Designing a nanobody against an AlpA family phage regulatory protein

The target is an AlpA family phage regulatory protein from Chromobacterium violaceum: MPPHVITLPETGYIRQPLLVGEAKSGKPGILPFSVSTLWRRVRAGTFPAPIKLSDRVTAWKAEDIREWLDSQNRAA

The starting binder is a nanobody: QVQLQESGGGLVQAGGSLRLSCAASERNPNLFMMGWFRQGPGKEREFAAAINWKGGGTYYADSVKGRFTISRDNDKNTVYLQMNSLKPDDTAVYYCAAVLLLLDKVKNTPILIYYWGQGTQVTVSS

Computed backbone of the complex, before any changes:
């Protein structure tokens, strides 16, 4: 299979399909884990909390996701 | 370029165990995570397990949590998936994945790159 490349925006908001992919397309998101894993981590406080931009739009700040990526890329 | 070689698949009875291995062809300073996805007959590829390559985090799909254990050996550039209490629903081609993270601190535009193995078949009979 060919490599899959994902670029995170510098600023703005990221919706769930970019984070964890869409089942229909089979494309992975930024993160290799499932929707249920994403929300479990949000509830536990081990992944950034989203912001509601409207009644139907929930998103994450791009800066928060980058900070989380940096934290996961450090040696333990 | 990262090349991945899976091994350890096979046929096993329900309740049995298998251990999958996936070796990366070379050390890569940008390696962020390694993991396993699986694709059962007539289904979409789905996440199974992943591990941070530098940190200590592990991640599991709900369907395998408690039965599968992911681990790594950085000296061997290898990730492992210990699969216990196997069920017929675990039958799938298991794909190793390597995720590279390119961080450009000046531009602040992270890039993630997924590389995939060829897959190894796991078949769980009743």
């Amino acid at each position: 299979m060919p490599p899959h490349v994902i670029t995170l925006p510098e600023t703005g908001y990221i919706r769930q399909p970019l984070l964890v992919g869409e089942a229909k397309s089979g494309k992975p998101g930024i993160l290799p884990f499932s929707v249920s894993t994403l929300w479990r981590r949000v509830r536990a406080g081990t992944f950034p909390a989203p912001i509601k931009l409207s009644d139907r739009v929930t998103a994450w700040k791009a800066e928060d996701i980058r900070e989380w990526l940096d934290s996961q890329n450090r040696a333990a | 370029q990262v090349q991945l070689q899976e091994s350890g698949g096979g046929l096993v009875q329900a309740g049995g165990s298998l251990r999958l291995s996936c070796a990366a062809s070379e050390r890569n300073p940008n390696l962020f995570m390694m993991g396993w996805f699986r694709q059962g007959p007539g289904k979409e590829r789905e996440f199974a397990a992943a591990i941070n390559w530098k940190g200590g985090g592990t991640y599991y799909a709900d369907s395998v949590k408690g039965r599968f254990t992911i681990s790594r050996d950085n000296d061997k550039n290898t990730v492992y998936l210990q699969m216990n209490s196997l069920k017929p629903d675990d039958t799938a081609v298991y794909y190793c994945a390597a995720v590279l993270l390119l961080l450009d601190k000046v531009k602040n535009t992270p890039i993630l790159i997924y590389y995939w193995g060829q897959g190894t078949q796991v078949t769980v009979s009743s």

Numbering runs sequentially along each chain, without an antibody scheme, and residues belong to the binder unless marked as the target's. Every structure and binding effect described here is predicted by computation rather than measured.

In the starting design, CDR3 lies alongside the target's N-terminal strand, with P110, L112 and Y114 pairing backbone to backbone with target L8, I6 and H4. M33, F37, F47, A50 and Y114 surround target P32, while F32 and L101 rest against target L69 and N73. In CDR2, Y59 meets target F33, R41 and Q72.

1. Problem: What does F32→T/K54→Q do? Solution: It is computed to be strongly unfavorable. F32 covered target L69, Q72 and N73, and K54 touched target N73 and A76. The mutant cannot be placed reliably, so its contacts are unknown. Losing the aromatic ring may matter, but neither change is isolated.

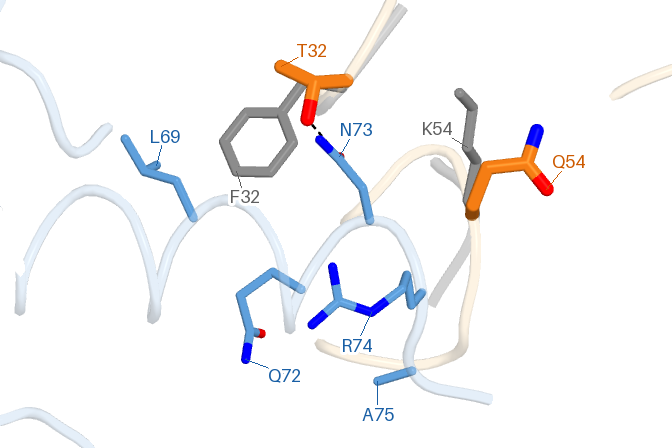
K54→Q and F32→T near target L69, Q72 and N73, with old side chains gray, new ones orange and target residues blue. The close-ups each come from a single predicted structure, whose polar contacts are dashed; the text counts only contacts that most of the models share.

2. Problem: How does Y59→K fare? Solution: It is predicted to diminish binding greatly. Y59 lay against target F33 and R41 and hydrogen-bonded to target Q72. No dependable arrangement emerges with lysine, which plausibly suffers from lacking the ring and bringing positive charge near an arginine.

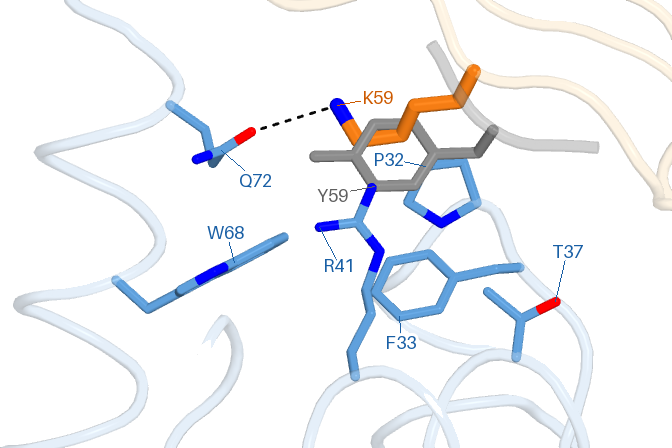
Y59→K near target F33, R41 and Q72.

3. Problem: What follows from A50→Y/N108→Y? Solution: The pair is computed to be unfavorable. Position 50 still touches target P32, position 108 still engages target R66, and N52 gains a hydrogen bond to the backbone of target Q72. These contacts do not explain the decline.

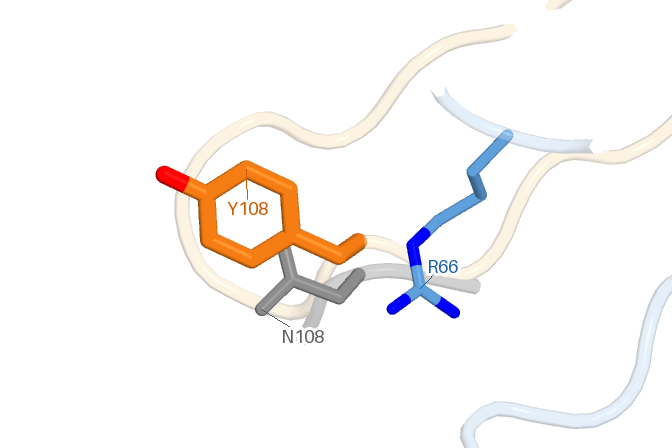
N108→Y beside target R66.

4. Problem: What is the effect of L112→V in CDR3? Solution: It is predicted to boost binding, and this mutant replaces the starting design as the incumbent. Valine keeps the backbone bond to target I6 and the contact with target I30, while Y114 gains packing against target H4. Beta-branched residues favor extended backbones, so valine may steady the strand pairing.

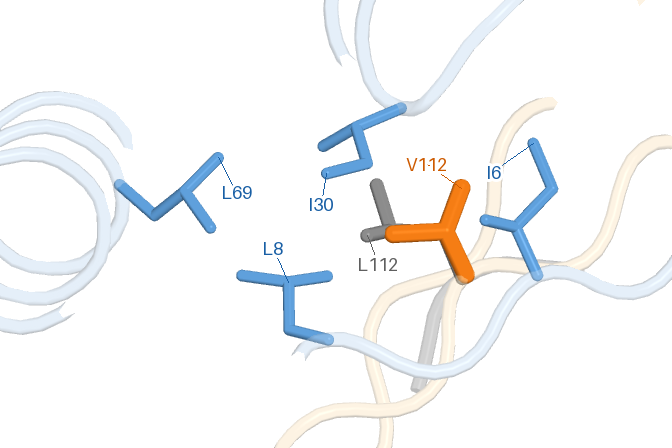
L112→V among target I6, L8, I30 and L69.

5. Problem: What happens with P110→Y/I111→T? Solution: This mutant is computed to be favorable and becomes the incumbent. Y110 retains proline's backbone bond to target L8, lies against target R66, L69 and D70, and hydrogen-bonds to that aspartate. Where I111 only grazed the strand, T111 hydrogen-bonds to target T7. Either new hydroxyl could contribute.

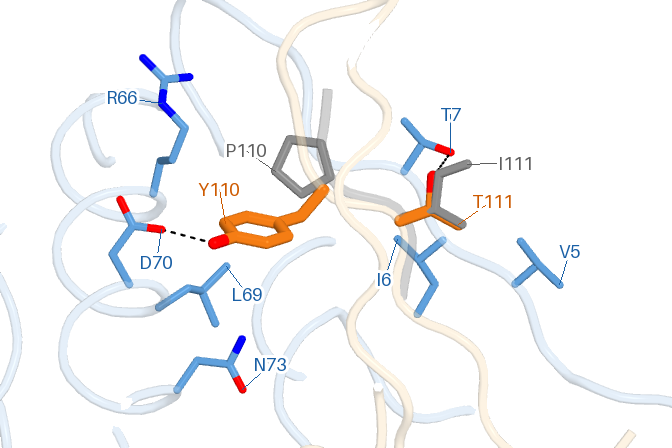
P110→Y and I111→T with target T7, R66, L69 and D70.

6. Problem: How does K105→R compare? Solution: Predicted binding is about the same, and the incumbent stays. Neither side chain makes lasting contact with the target, which probably explains the indifference.

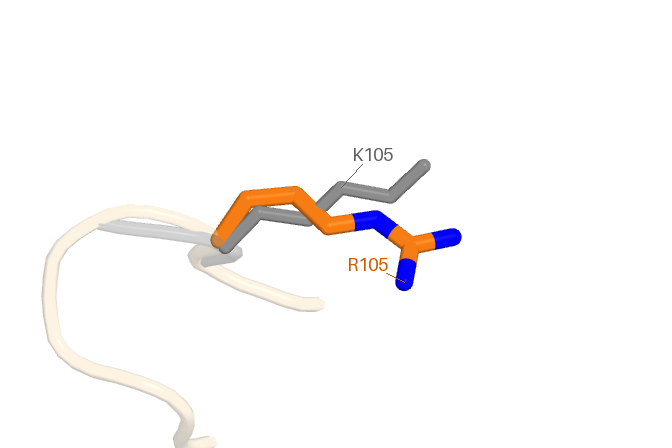
K105→R, with no target residue close enough to draw.

7. Problem: What does M33→F/T109→K do? Solution: It is computed to be roughly neutral and is not kept. Phenylalanine touches target P32 as methionine did. K109 gives up threonine's contacts with target L8 and E10, perhaps offset by gains elsewhere, including a hydrogen bond from N108 to target R66.

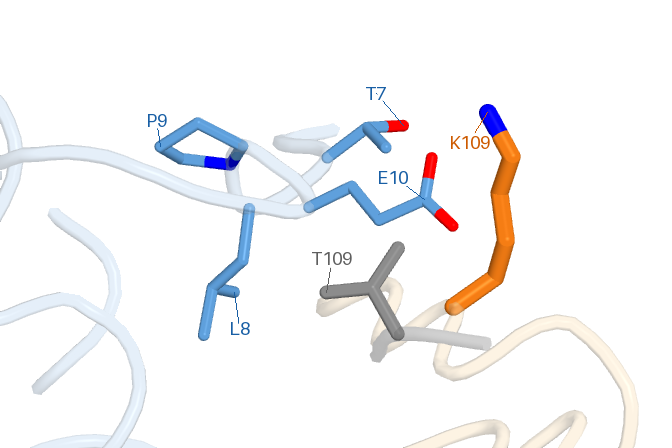
T109→K near target T7, L8, P9 and E10.

8. Problem: How does F32→Y/T111→L fare? Solution: The pair is predicted to diminish binding. Y32 keeps target L69 and N73 but loses target Q72, and L111 touches target T7 without threonine's hydrogen bond. N52, K54 and L101 also lose contacts at target Q72 or N73. Either the added hydroxyl or the removed one could be responsible.

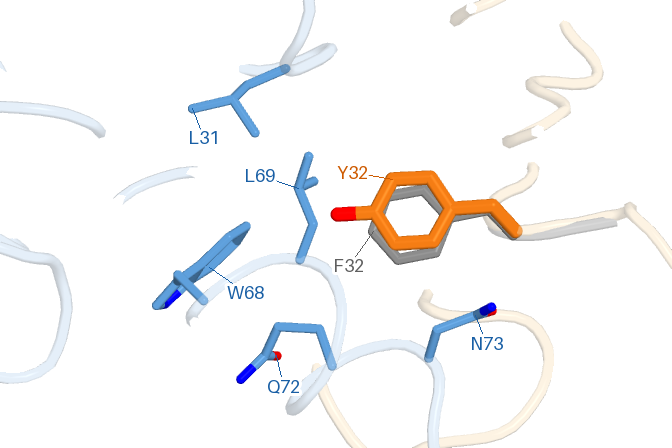
F32→Y near target L69, Q72 and N73.

9. Problem: What follows from G55→N/V99→I? Solution: A boost in binding is predicted, and both changes join the incumbent. Glycine only brushed the target, whereas N55 hydrogen-bonds to target Q72 and touches target A76. I99 reaches target P32, where valine had no stable contact. Both may fill unused space, outweighing hydrogen bonds lost by N52 and K54.

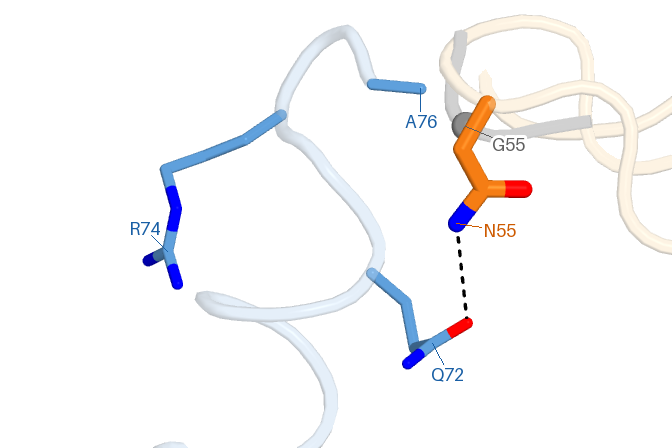
G55→N with target Q72, R74 and A76.

10. Problem: What happens with Y59→M/Y114→I? Solution: It is computed to be unfavorable. M59 keeps target F33 but loses target R41. I114 preserves the strand pairing, yet loses packing against target I6 and P32 and hydrogen bonds to the backbone of target G29 and L31. Neither replacement seems to match tyrosine's reach.

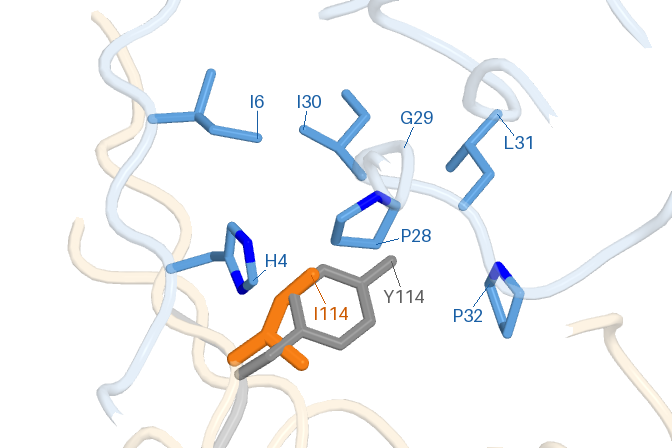
Y114→I among target H4, I6, P28, G29, L31 and P32.

11. Problem: What is the effect of N28→S/T109→K? Solution: Computed binding hardly moves, so the incumbent stands. Position 28 has no persistent target contact either way. Position 109 shifts from target E10 to target T7, and T111 loses its hydrogen bond there.

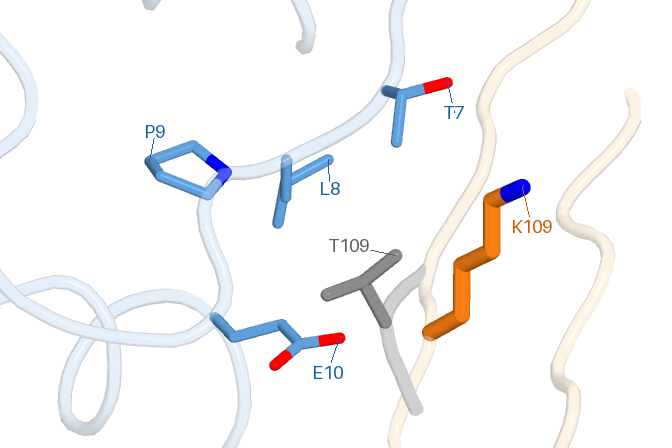
T109→K beside target T7 and E10.

12. Problem: How does N52→Y/L101→A compare? Solution: It is predicted to diminish binding sharply. Y52 trades a hydrogen bond to the backbone of target Q72 for packing against target W68 and Q72. A101 loses target L69 and scarcely reaches target N73. Lost hydrophobic cover is a plausible cause, though the bulkier Y52 may share responsibility.

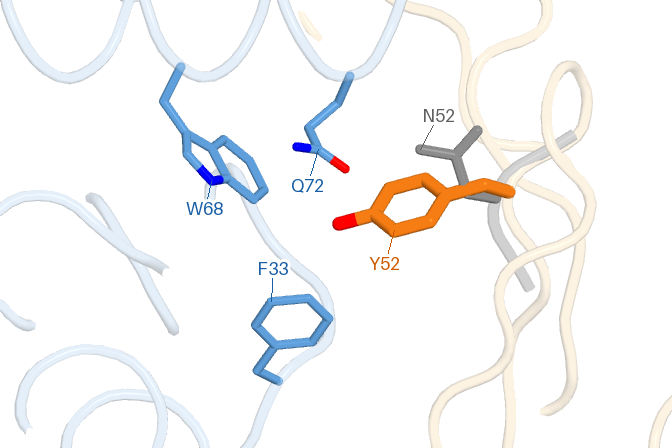
N52→Y near target F33, W68 and Q72.

13. Problem: What does F32→Q/Y114→V do? Solution: The computed effect is strongly unfavorable. The changes remove one ring from target L69, Q72 and N73 and another from target I6, P28 and P32. The modelled complex is too uncertain to show new contacts, but weakening two separate patches could explain the result.

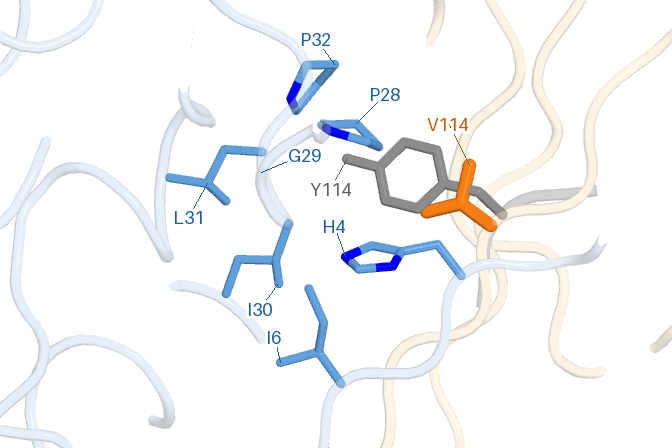
Y114→V near target H4, I6, P28 and P32.

14. Problem: What happens with N55→W? Solution: Predicted binding is essentially unchanged, and N55 stays. Tryptophan keeps the hydrogen bond to target Q72 and the contact with target A76, adding packing against that glutamine. The site appears to accept bulk without rewarding it.

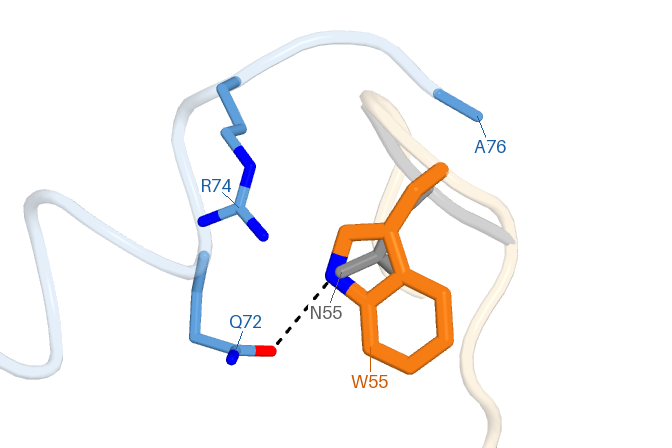
N55→W with target Q72, R74 and A76.

15. Problem: How does Y59→I/Y114→F fare? Solution: It is computed to be highly unfavorable. I59 loses target R41. F114 keeps the strand pairing and target P28, but loses packing against target H4, I6 and P32 and the hydrogen bonds to target G29 and L31. Tyrosine's hydroxyl may anchor the ring, although the accompanying change prevents a firm attribution.

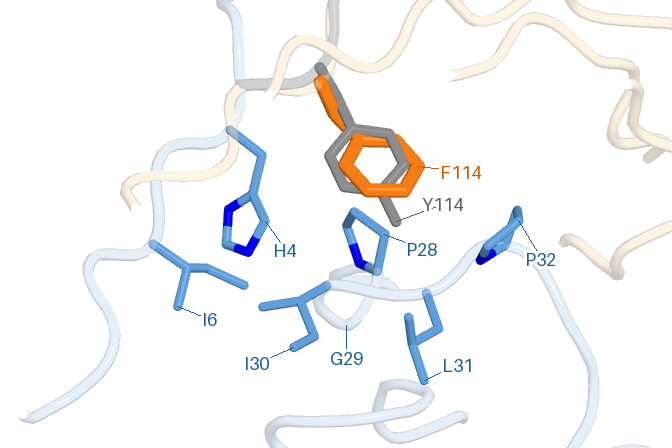
Y114→F among target P28, G29, L31 and P32.

16. Problem: What follows from L101→P? Solution: This change is predicted to diminish binding greatly. Like alanine, proline loses target L69 and only skims target N73. Y110 also lets go of target D70, and V112 of target I30. Leucine's reach probably matters, and proline may additionally distort CDR3.

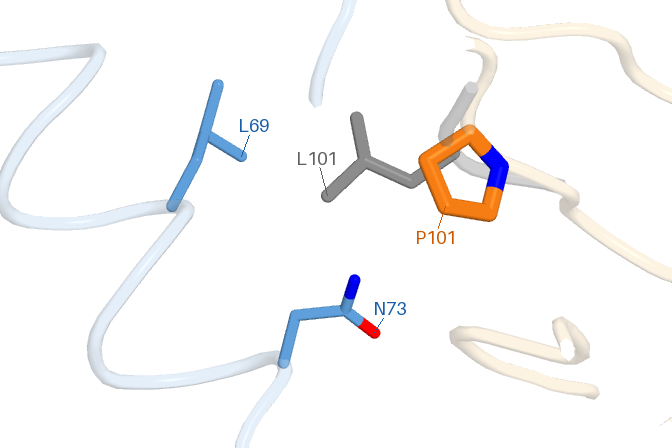
L101→P beside target L69 and N73.

17. Problem: What does T109→K do alone? Solution: It is computed to be about neutral and is not adopted. Lysine again exchanges target E10 for target T7, and T111 loses its hydrogen bond. No salt bridge to target E10 appears, so a nearby opposite charge does not guarantee a gain.

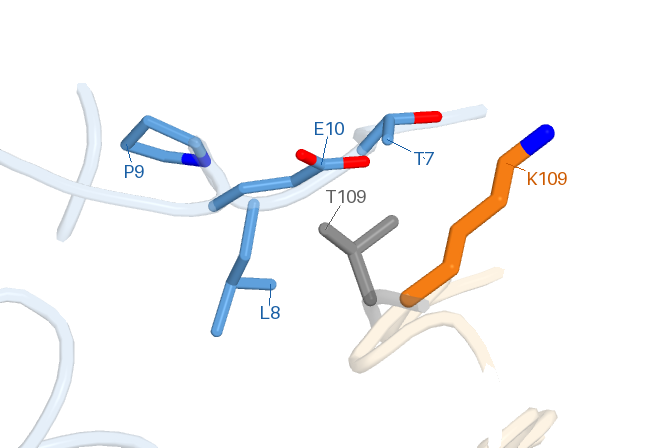
T109→K alongside target T7, L8, P9 and E10.

The best design overall carries G55→N/V99→I/P110→Y/I111→T/L112→V. It is computed to be far more favorable than the start, with a confidently modelled interface.

Its sequence is: QVQLQESGGGLVQAGGSLRLSCAASERNPNLFMMGWFRQGPGKEREFAAAINWKNGGTYYADSVKGRFTISRDNDKNTVYLQMNSLKPDDTAVYYCAAILLLLDKVKNTYTVIYYWGQGTQVTVSS

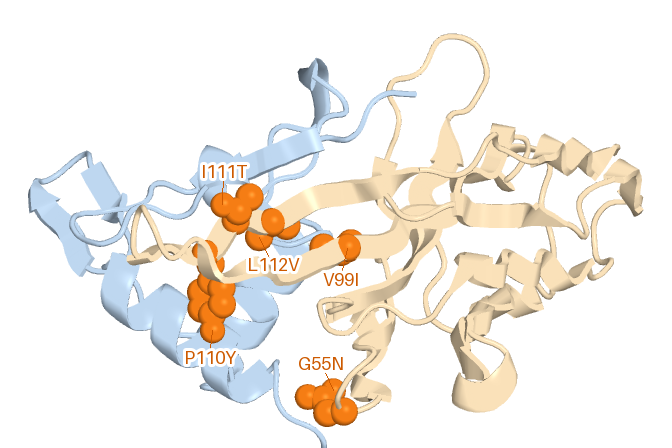
The whole final complex, with the target pale blue, the binder pale orange and side chains that differ from the start as orange spheres.

The predictions favor a CDR3 that pairs with the backbone of target H4, I6 and L8. Along it they prefer valine to leucine at 112, the only gain traced to a single change, and they favor Y110 with T111, which offer hydroxyls to target D70 and T7. They also favor hydrophobic I99 against target P32 together with N55, a hydrogen-bond partner for target Q72.

The modelled interface appears to rest on F32 and L101 covering target L69 and N73, Y59 spanning target F33 and R41, and Y114 bringing both ring and hydroxyl to the target's P28–P32 loop. Single changes support this at 59 and 101, while the evidence at 32 and 114 comes only from pairs. The predictions argue against lysine at 59, proline at 101, the other tested replacements at these four positions, and tyrosines together at 50 and 108. The changes tried at 28, 33, 105 and 109 offer no clear predicted benefit.